# A minibinder on the strand edge of a PqqD family protein

The binder covered a set of strands and a neighbouring helical patch on its target, a PqqD family protein from Bdellovibrionota. This surface offered backbone groups for strand pairing, along with nonpolar side chains bordered by charged ones.

Target sequence: MKLNANIAFNKVNDDEIKVLKLDDDNNVYTLEKYVAHVFEMVSNGDEVPAIKKKISEQLKSKSEKEIDAFLSSTMDEFQKLGFFE

Starting binder sequence: MPSGIRREKSVWVRVRSPRGTVFLVVEEEGIDPVLEELEEAYRELRASGASAVEVSSSYSGVNAALNAAILAAMIRKLRRKRDILRRERQQQ

Predicted starting complex, target first:
């Protein structure tokens, strides 16, 4: 997936990214923890299988079904918010 | 919305600098203290004759060497957003 041209972001720390919608003057989103990690990997051009592998390594206590649900929900929300094309 | 995404009551301004584009993100409650900090930095820069000053913001983490024109642009843009927010609150 490719970052939308109207999106800018700033990585505050390893677990926090602020995302700005440049066409919407007052919309600022804070992404935390594993959501921020997914966003960064998608923005770098990583594909879902690679993202799943890395997230699974961070969330070892979660089942594959739980990881799939988390990624699906997170990617759907990114699409709804217009972060990626 | 998944846990870990939060929409903030914040504004932002974008200003180009010699090292690239600078984004200043400010929570609505922190606009006035950030404006005070930027205005003080601008006054110090003008009084000293320096070409740039470092600015630190408690809300956005902006640390940049900024010249007078960039500071003035930040101040103008942030004031405009503050004025818009104040008018919107009065119309509620």
């Amino acid at each position: 997936m490719k970052l939308n041209a109207n999106i800018a972001f700033n990585k505050v720390n390893d677990d926090e990214i602020k995302v700005l919608k440049l066409d919407d003057d007052n919309n600022v989103y804070t992404l935390e923890k594993y959501v921020a990690h997914v966003f960064e990997m998608v923005s770098n051009g990583d594909e879902v299988p690679a993202i799943k592998k890395k997230i699974s390594e961070q969330l070892k206590s979660k089942s594959e079904k739980e990881i799939d649900a988390f990624l699906s929900s997170t990617m759907d929300e990114f699409q709804k918010l217009g972060f990626f094309e | 919305m998944p846990s870990g995404i939060r929409r903030e009551k914040s504004v932002w301004v974008r200003v180009r600098s010699p090292r690239g584009t600078v984004f200043l993100v400010v929570e609505e409650e922190g606009i006035d203290p950030v404006l005070e900090e930027l205005e003080e930095a601008y006054r110090e820069l003008r009084a000293s004759g320096a070409s740039a000053v470092e600015v630190s913001s408690s809300y956005s983490g902006v640390n940049a060497a900024l010249n007078a024109a960039i500071l003035a642009a930040m101040i103008r843009k942030l004031r405009r957003k503050r004025d818009i927010l104040r008018r919107e609150r009065q119309q509620q």

All structures and outcomes here were computed, so they are plausible predictions that no experiment has checked.

## The first strand and the flanking helix

The first mutant put tyrosine in place of Leu85, a residue of the binder's second helix with no consistent target contact. It ranked worse than the starting design, which was kept. Its placement on the target was uncertain, so contacts could not explain the drop.

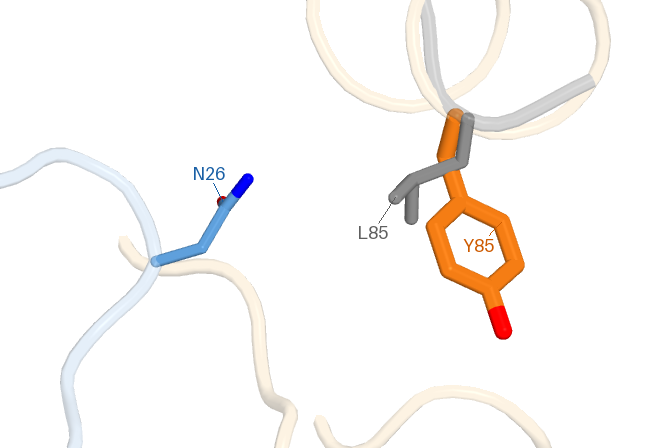
Tyrosine in place of Leu85, overlaid on the earlier pose near target Asn26, with the old side chain gray, the new one orange and target residues blue. Throughout, dashed lines are the polar contacts of just the one model drawn; the description keeps to bonds found in a majority of the models.

Glycine in place of Ser10 came with phenylalanine in place of Ser60. Ser10, in the first strand, had rested on target Val28, while Ser60 lay in a loop with no regular partner. The pair ranked better and became the best design so far. Gly10 made a backbone hydrogen bond with target Asn26, and Phe60 found no lasting contact. The salt bridge to target Lys18 passed from binder Glu8 to Glu27. Glycine's flexibility may have extended the strand pairing, although neither mutation was tested alone.

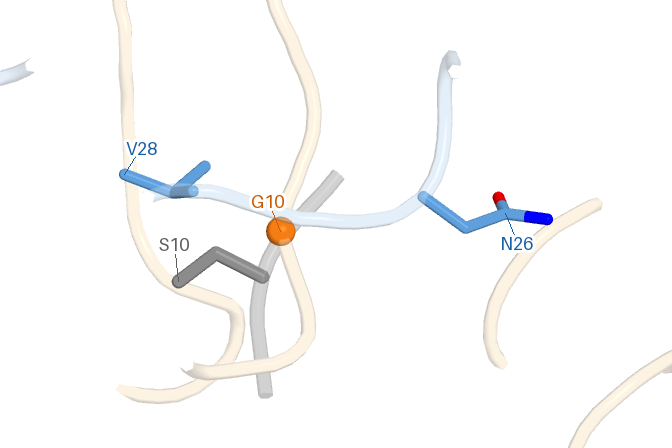
Glycine in place of Ser10, beside target Asn26 and Val28.

## The two strands and nearby loops

The next mutant combined valine in place of Met1, arginine in place of Leu24 and aspartate in place of Ser58. The old residues had only grazed the target: terminal Met1 at Glu77 and Leu81, second-strand Leu24 at Asn10, and loop residue Ser58 at Val12. It scored far below the best design so far and was dropped. No reliable pose emerged, and those light contacts did not account for the loss.

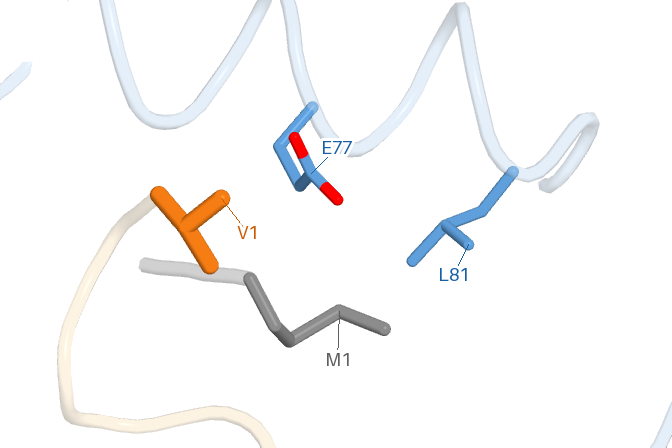
Valine in place of Met1, near target Glu77 and Leu81.

Tryptophan in place of Glu27 was paired with histidine in place of Val62. From the second strand, Glu27 had formed the salt bridge with target Lys18, whereas Val62, in a loop, had no stable contact. Predicted affinity decreased sharply, and the pair was discarded. The binding mode was unresolved, but trading a charge partner for a bulky ring plausibly contributed.

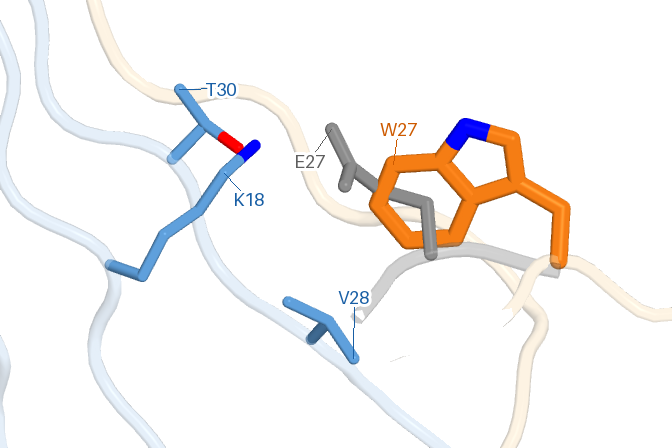
Tryptophan in place of Glu27, with target Lys18, Val28 and Thr30.

Another mutant carried threonine in place of Gly10 and tyrosine in place of Phe23. Gly10 had bonded to the backbone of target Asn26. Phe23, in the second strand, had lain against target Ala8 and Leu22, with a backbone hydrogen bond to target Asn10. The mutant ranked far worse and was set aside. It could not be placed reliably. A branched residue at position 10 might have strained the pairing, though the added hydroxyl at 23 could also have mattered.

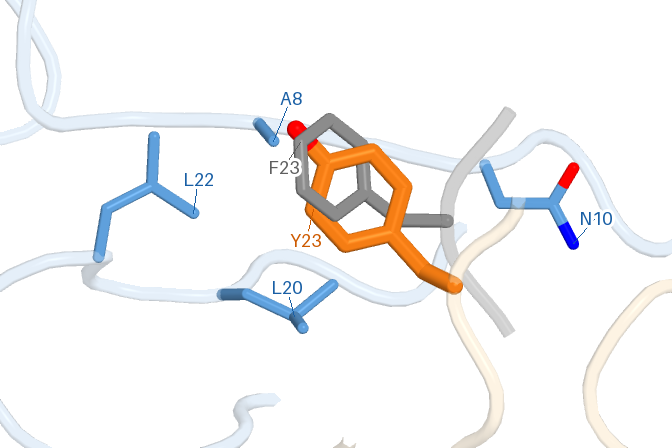
Tyrosine in place of Phe23, with target Ala8, Asn10, Leu20 and Leu22.

Threonine in place of Arg6 was tried with serine in place of Val25. First-strand Arg6 had paired with and leaned on target Thr30 and formed a salt bridge with target Glu32, while lying near the like charge of target Lys18. Second-strand Val25 had nestled against target Lys18, Leu20 and Val28. Together the mutations were predicted to diminish binding greatly, and neither was kept. The pose was uncertain; losing the salt bridge, the nonpolar packing or both may have been responsible.

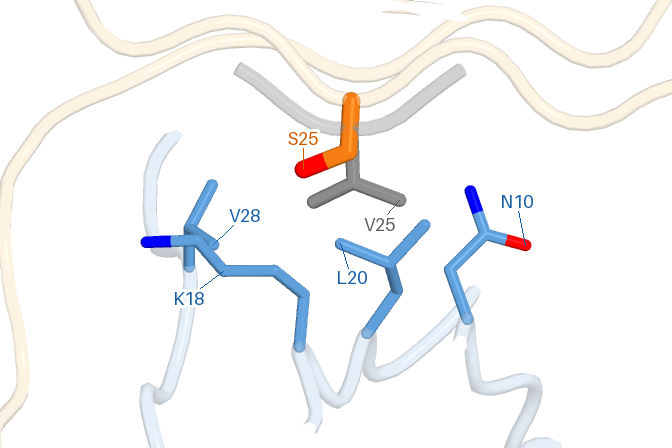
Serine in place of Val25, among target Asn10, Lys18, Leu20 and Val28.

Two loop mutations followed, asparagine in place of Gly4 and aspartate in place of Gly61. Gly4 had bonded to the backbone of target Glu32, and Gly61 had brushed target Lys11 and Val12. The pair was predicted to be neutral and was not adopted. Asn4 kept the bond and added packing against target Glu32 and Val35, while Asp61 skimmed target Lys11. Binder Leu85 and Glu88 lost contacts they had by then made with target Asn26, perhaps offsetting the gains.

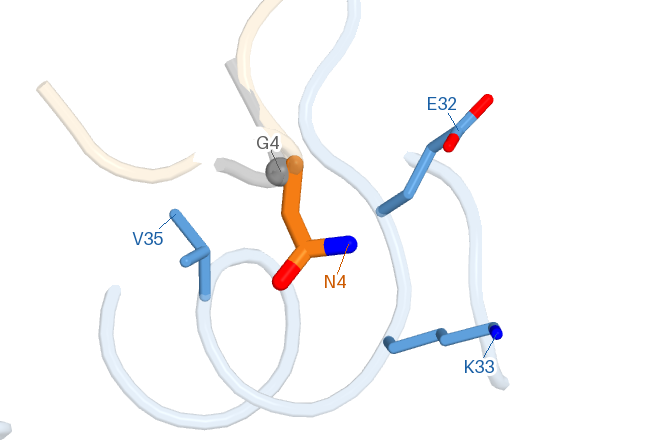
Asparagine in place of Gly4, near target Glu32, Lys33 and Val35.

The first strand then received valine in place of Glu8, tyrosine in place of Gly10 and tyrosine in place of Trp12. Glu8 and Gly10 had paired with target Val28 and Asn26, respectively. Trp12 had covered target Leu20 and Leu22 and hydrogen-bonded to target Asp25. This mutant scored far below the best design so far and went no further. It lacked a dependable pose, as had the earlier mutant that replaced Gly10, suggesting little room at that position.

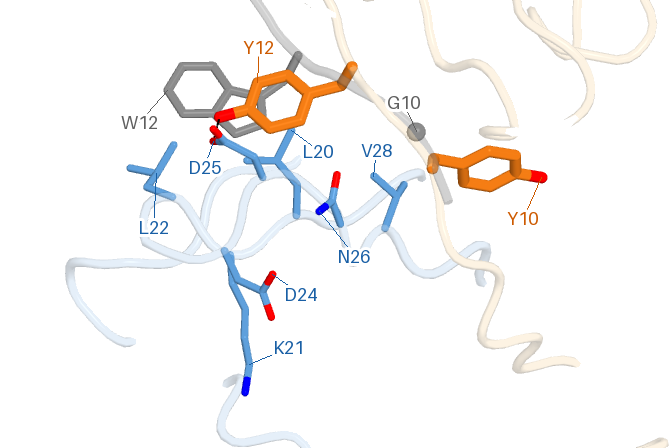
Tyrosines in place of Trp12 and Gly10, with target Leu20, Leu22, Asp25, Asn26 and Val28.

Alanine in place of Val22 shortened a second-strand residue that had no persistent target contact. The ranking hardly moved, and valine stayed. Ala22 likewise had no partner, consistent with a position outside the interface.

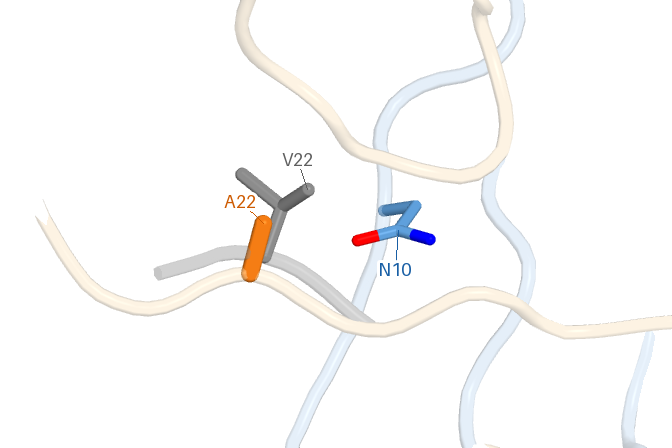
Alanine in place of Val22, with target Asn10.

## Side chains along the paired strands

One mutant brought together glycine in place of Glu8, serine in place of Phe23 and lysine in place of Ser58. Glu8 had paired with target Val28, Phe23 had met target Ala8, Asn10 and Leu22, and Ser58 had grazed target Val12. Predicted affinity was about unchanged, and the mutations were not retained. Gly8 preserved the backbone bond, while Ser23 and Lys58 only brushed target Asn10 and Val12, respectively. Binder Trp12 and Val25 now reached target Ala8, possibly compensating for the missing ring.

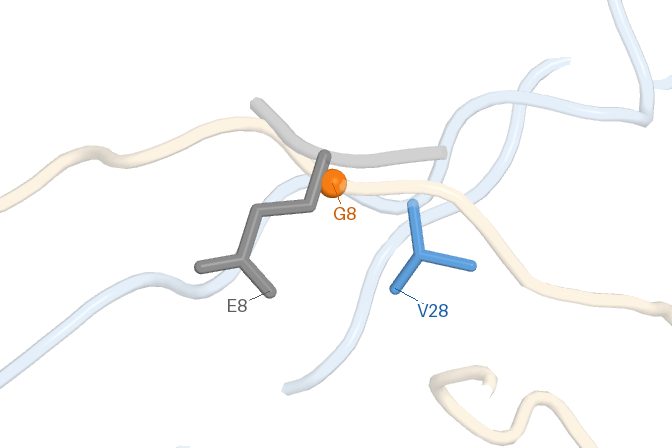
Glycine in place of Glu8, opposite target Val28.

Lysine in place of Arg6 was combined with aspartate in place of Glu88. Arg6 had engaged target Thr30 and Glu32, and Glu88, in the second helix, had hydrogen-bonded to target Asn26. The mutant ranked level with the best design so far, which stood. Lys6 kept the backbone bond and salt bridge, whereas Asp88 lost contact. Either positive residue apparently served at position 6, and the helix's hydrogen bond seemed dispensable.

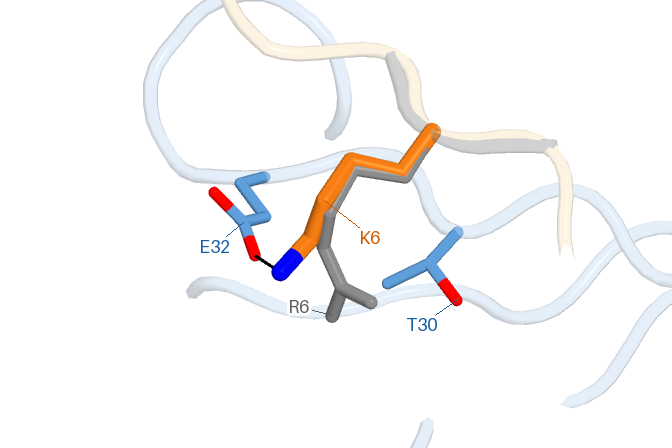
Lysine in place of Arg6, beside target Thr30 and Glu32.

Next came alanine in place of Ser3 and alanine in place of Glu8. Ser3, in the opening loop, had lightly touched target Val35, and Glu8 had held target Val28 through its backbone. The pair was predicted to be beneficial and was carried forward. Both alanines kept the same contacts, leaving the gain unexplained, although position 8 evidently did not need a charge.

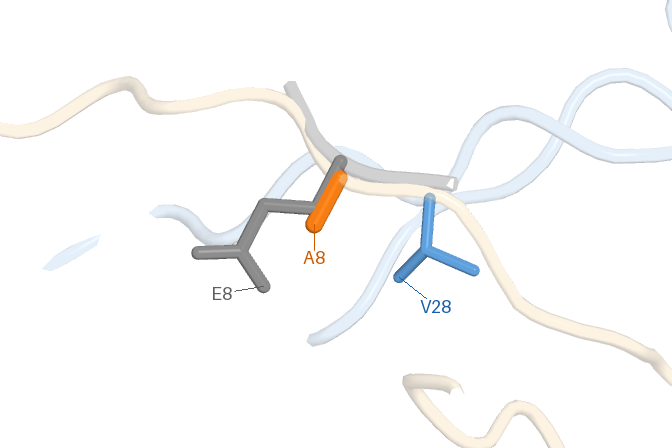
Alanine in place of Glu8, opposite target Val28.

Phenylalanine in place of Val26 enlarged a second-strand residue that had only just reached target Val28. Predicted affinity decreased steeply, so valine was retained. Phe26 touched the target no more than valine had. Binder Lys81 gained a salt bridge to target Asp25, and binder Leu85 left target Asn26, hinting that the ring disturbed the binder's own packing and shifted its helix.

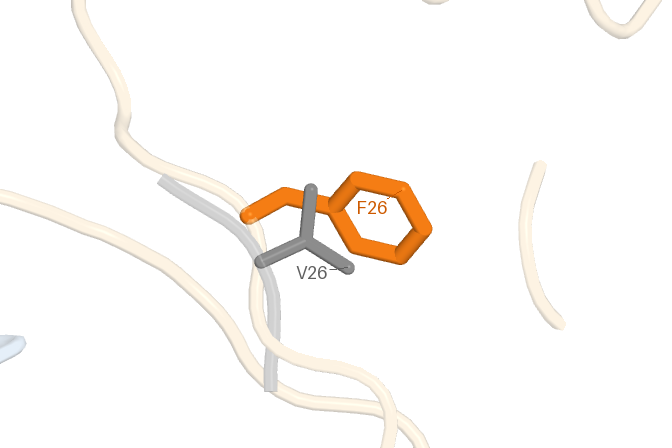
Phenylalanine in place of Val26, with no target residue near enough to draw.

Tyrosine in place of Trp12 was then tested with arginine in place of Ser58 and leucine in place of Gln91. Trp12 had covered target Leu20 and Leu22, Ser58 had grazed target Val12, and Gln91, in the second helix, had no regular contact. The mutant scored above the best design so far and replaced it. Tyr12 kept both leucines and also lay against target Asp25, Arg58 brushed target Val12 and Glu16, and Leu91 stayed free. Binder Gly61 gained a backbone bond to target Lys11. No single mutation could be credited, but the tolerance of Tyr12 pointed to positions 8 or 10 in the earlier triple mutant that contained it.

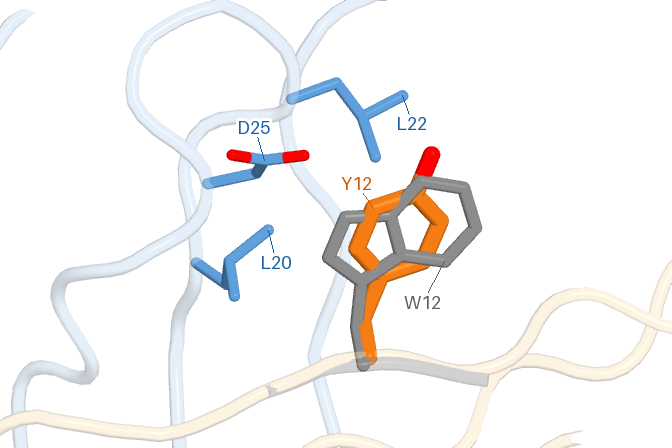
Tyrosine in place of Trp12, with target Leu20, Leu22 and Asp25.

Isoleucine in place of Lys9 altered a first-strand residue in slight contact with target Asn26. It was predicted to be neutral and was not taken up. Ile9 made the same slight contact, suggesting that this side chain contributed little.

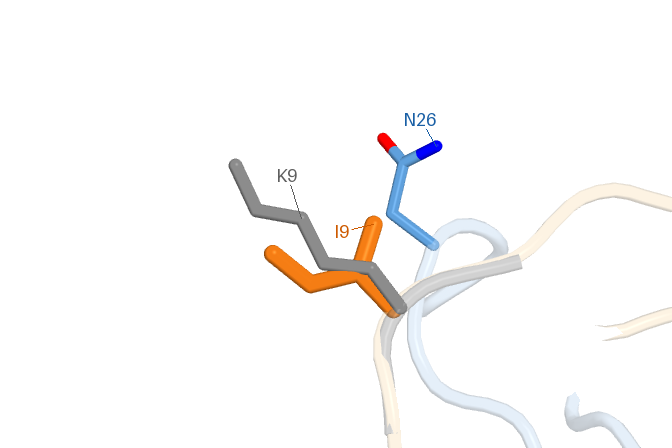
Isoleucine in place of Lys9, near target Asn26.

## The helical patch and the face of the sheet

Histidine in place of Ile5 accompanied leucine in place of Phe60. Ile5 had reached from the first strand to target Leu31, Val35, Glu77 and Leu81, and Phe60 had by now settled on target Asn10. The pair was predicted to be deleterious and was rejected. His5 met target Tyr29, Glu77 and Leu81 but lost target Leu31 and Val35, while Leu60 merely skimmed target Lys11 and Val12. A polar ring probably suited the largely nonpolar patch less well, though the loop mutation may have shared the cost.

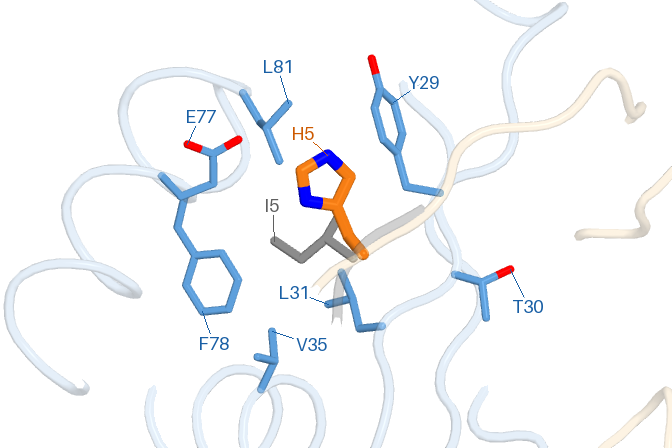
Histidine in place of Ile5, among target Tyr29, Leu31, Val35, Glu77, Phe78 and Leu81.

Isoleucine in place of Val25 was tested alone. The valine had sat against target Ala8, Phe9, Lys18, Leu20 and Val28, with a backbone hydrogen bond to target Asn10. The mutation was predicted to boost binding and entered the best design so far. Ile25 kept the same packing partners without the hydrogen bond, so its extra carbon probably filled the space more completely.

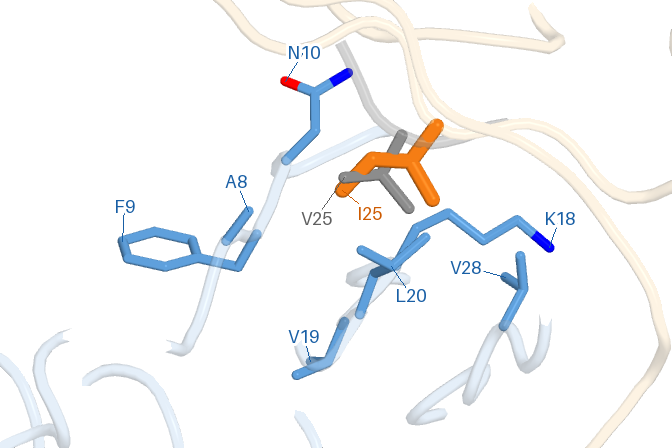
Isoleucine in place of Val25, among target Ala8, Phe9, Lys18, Leu20 and Val28.

Serine in place of Phe23 was also tried by itself. Phe23 had rested on target Ala8 and made a backbone hydrogen bond to target Asn10. The mutant ranked about the same, and phenylalanine remained. Ser23 had no lasting contact, implying that those interactions added little.

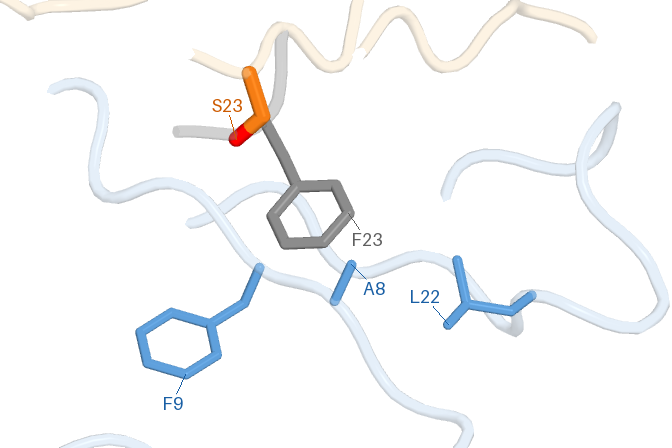
Serine in place of Phe23, with target Ala8, Phe9 and Leu22.

## The interface as a whole

The overall best design ranked far better than the start and had a confidently predicted interface. Its new residues were Ala3, Ala8, Gly10, Tyr12, Ile25, Arg58, Phe60 and Leu91.

Final binder sequence: MPAGIRRAKGVYVRVRSPRGTVFLIVEEEGIDPVLEELEEAYRELRASGASAVEVSSRYFGVNAALNAAILAAMIRKLRRKRDILRRERQLQ

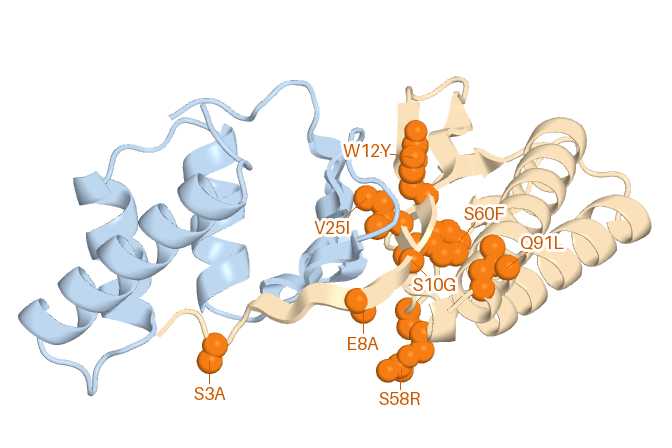
The final complex, with the target pale blue, the binder pale orange and side chains that differ from the start as orange spheres.

The predictions favored a binder whose backbone paired with the target's exposed strand, joining binder positions 4, 6, 8 and 10 to target Glu32, Thr30, Val28 and Asn26. Small residues suited positions 8 and 10, with alanine and glycine in the best design. Aliphatic side chains appeared to anchor the pairing: isoleucine at 5 in the helical patch, and isoleucine at 25 on the sheet, the only gain traced to a single mutation. The favored designs also kept an aromatic ring at 12 over target Leu20 and Leu22, a positive residue at 6 for target Glu32, and glutamate at 27 for target Lys18.

Binder positions 9, 22 and 23 tolerated the single mutations tried there. The clearest thing to avoid was a bulky ring at 26, despite its slight target contact. Less certainly, because they came with other mutations, the predictions argued against branched or large residues at 10, polar residues at 5 or 25, and a large ring replacing the acid at 27.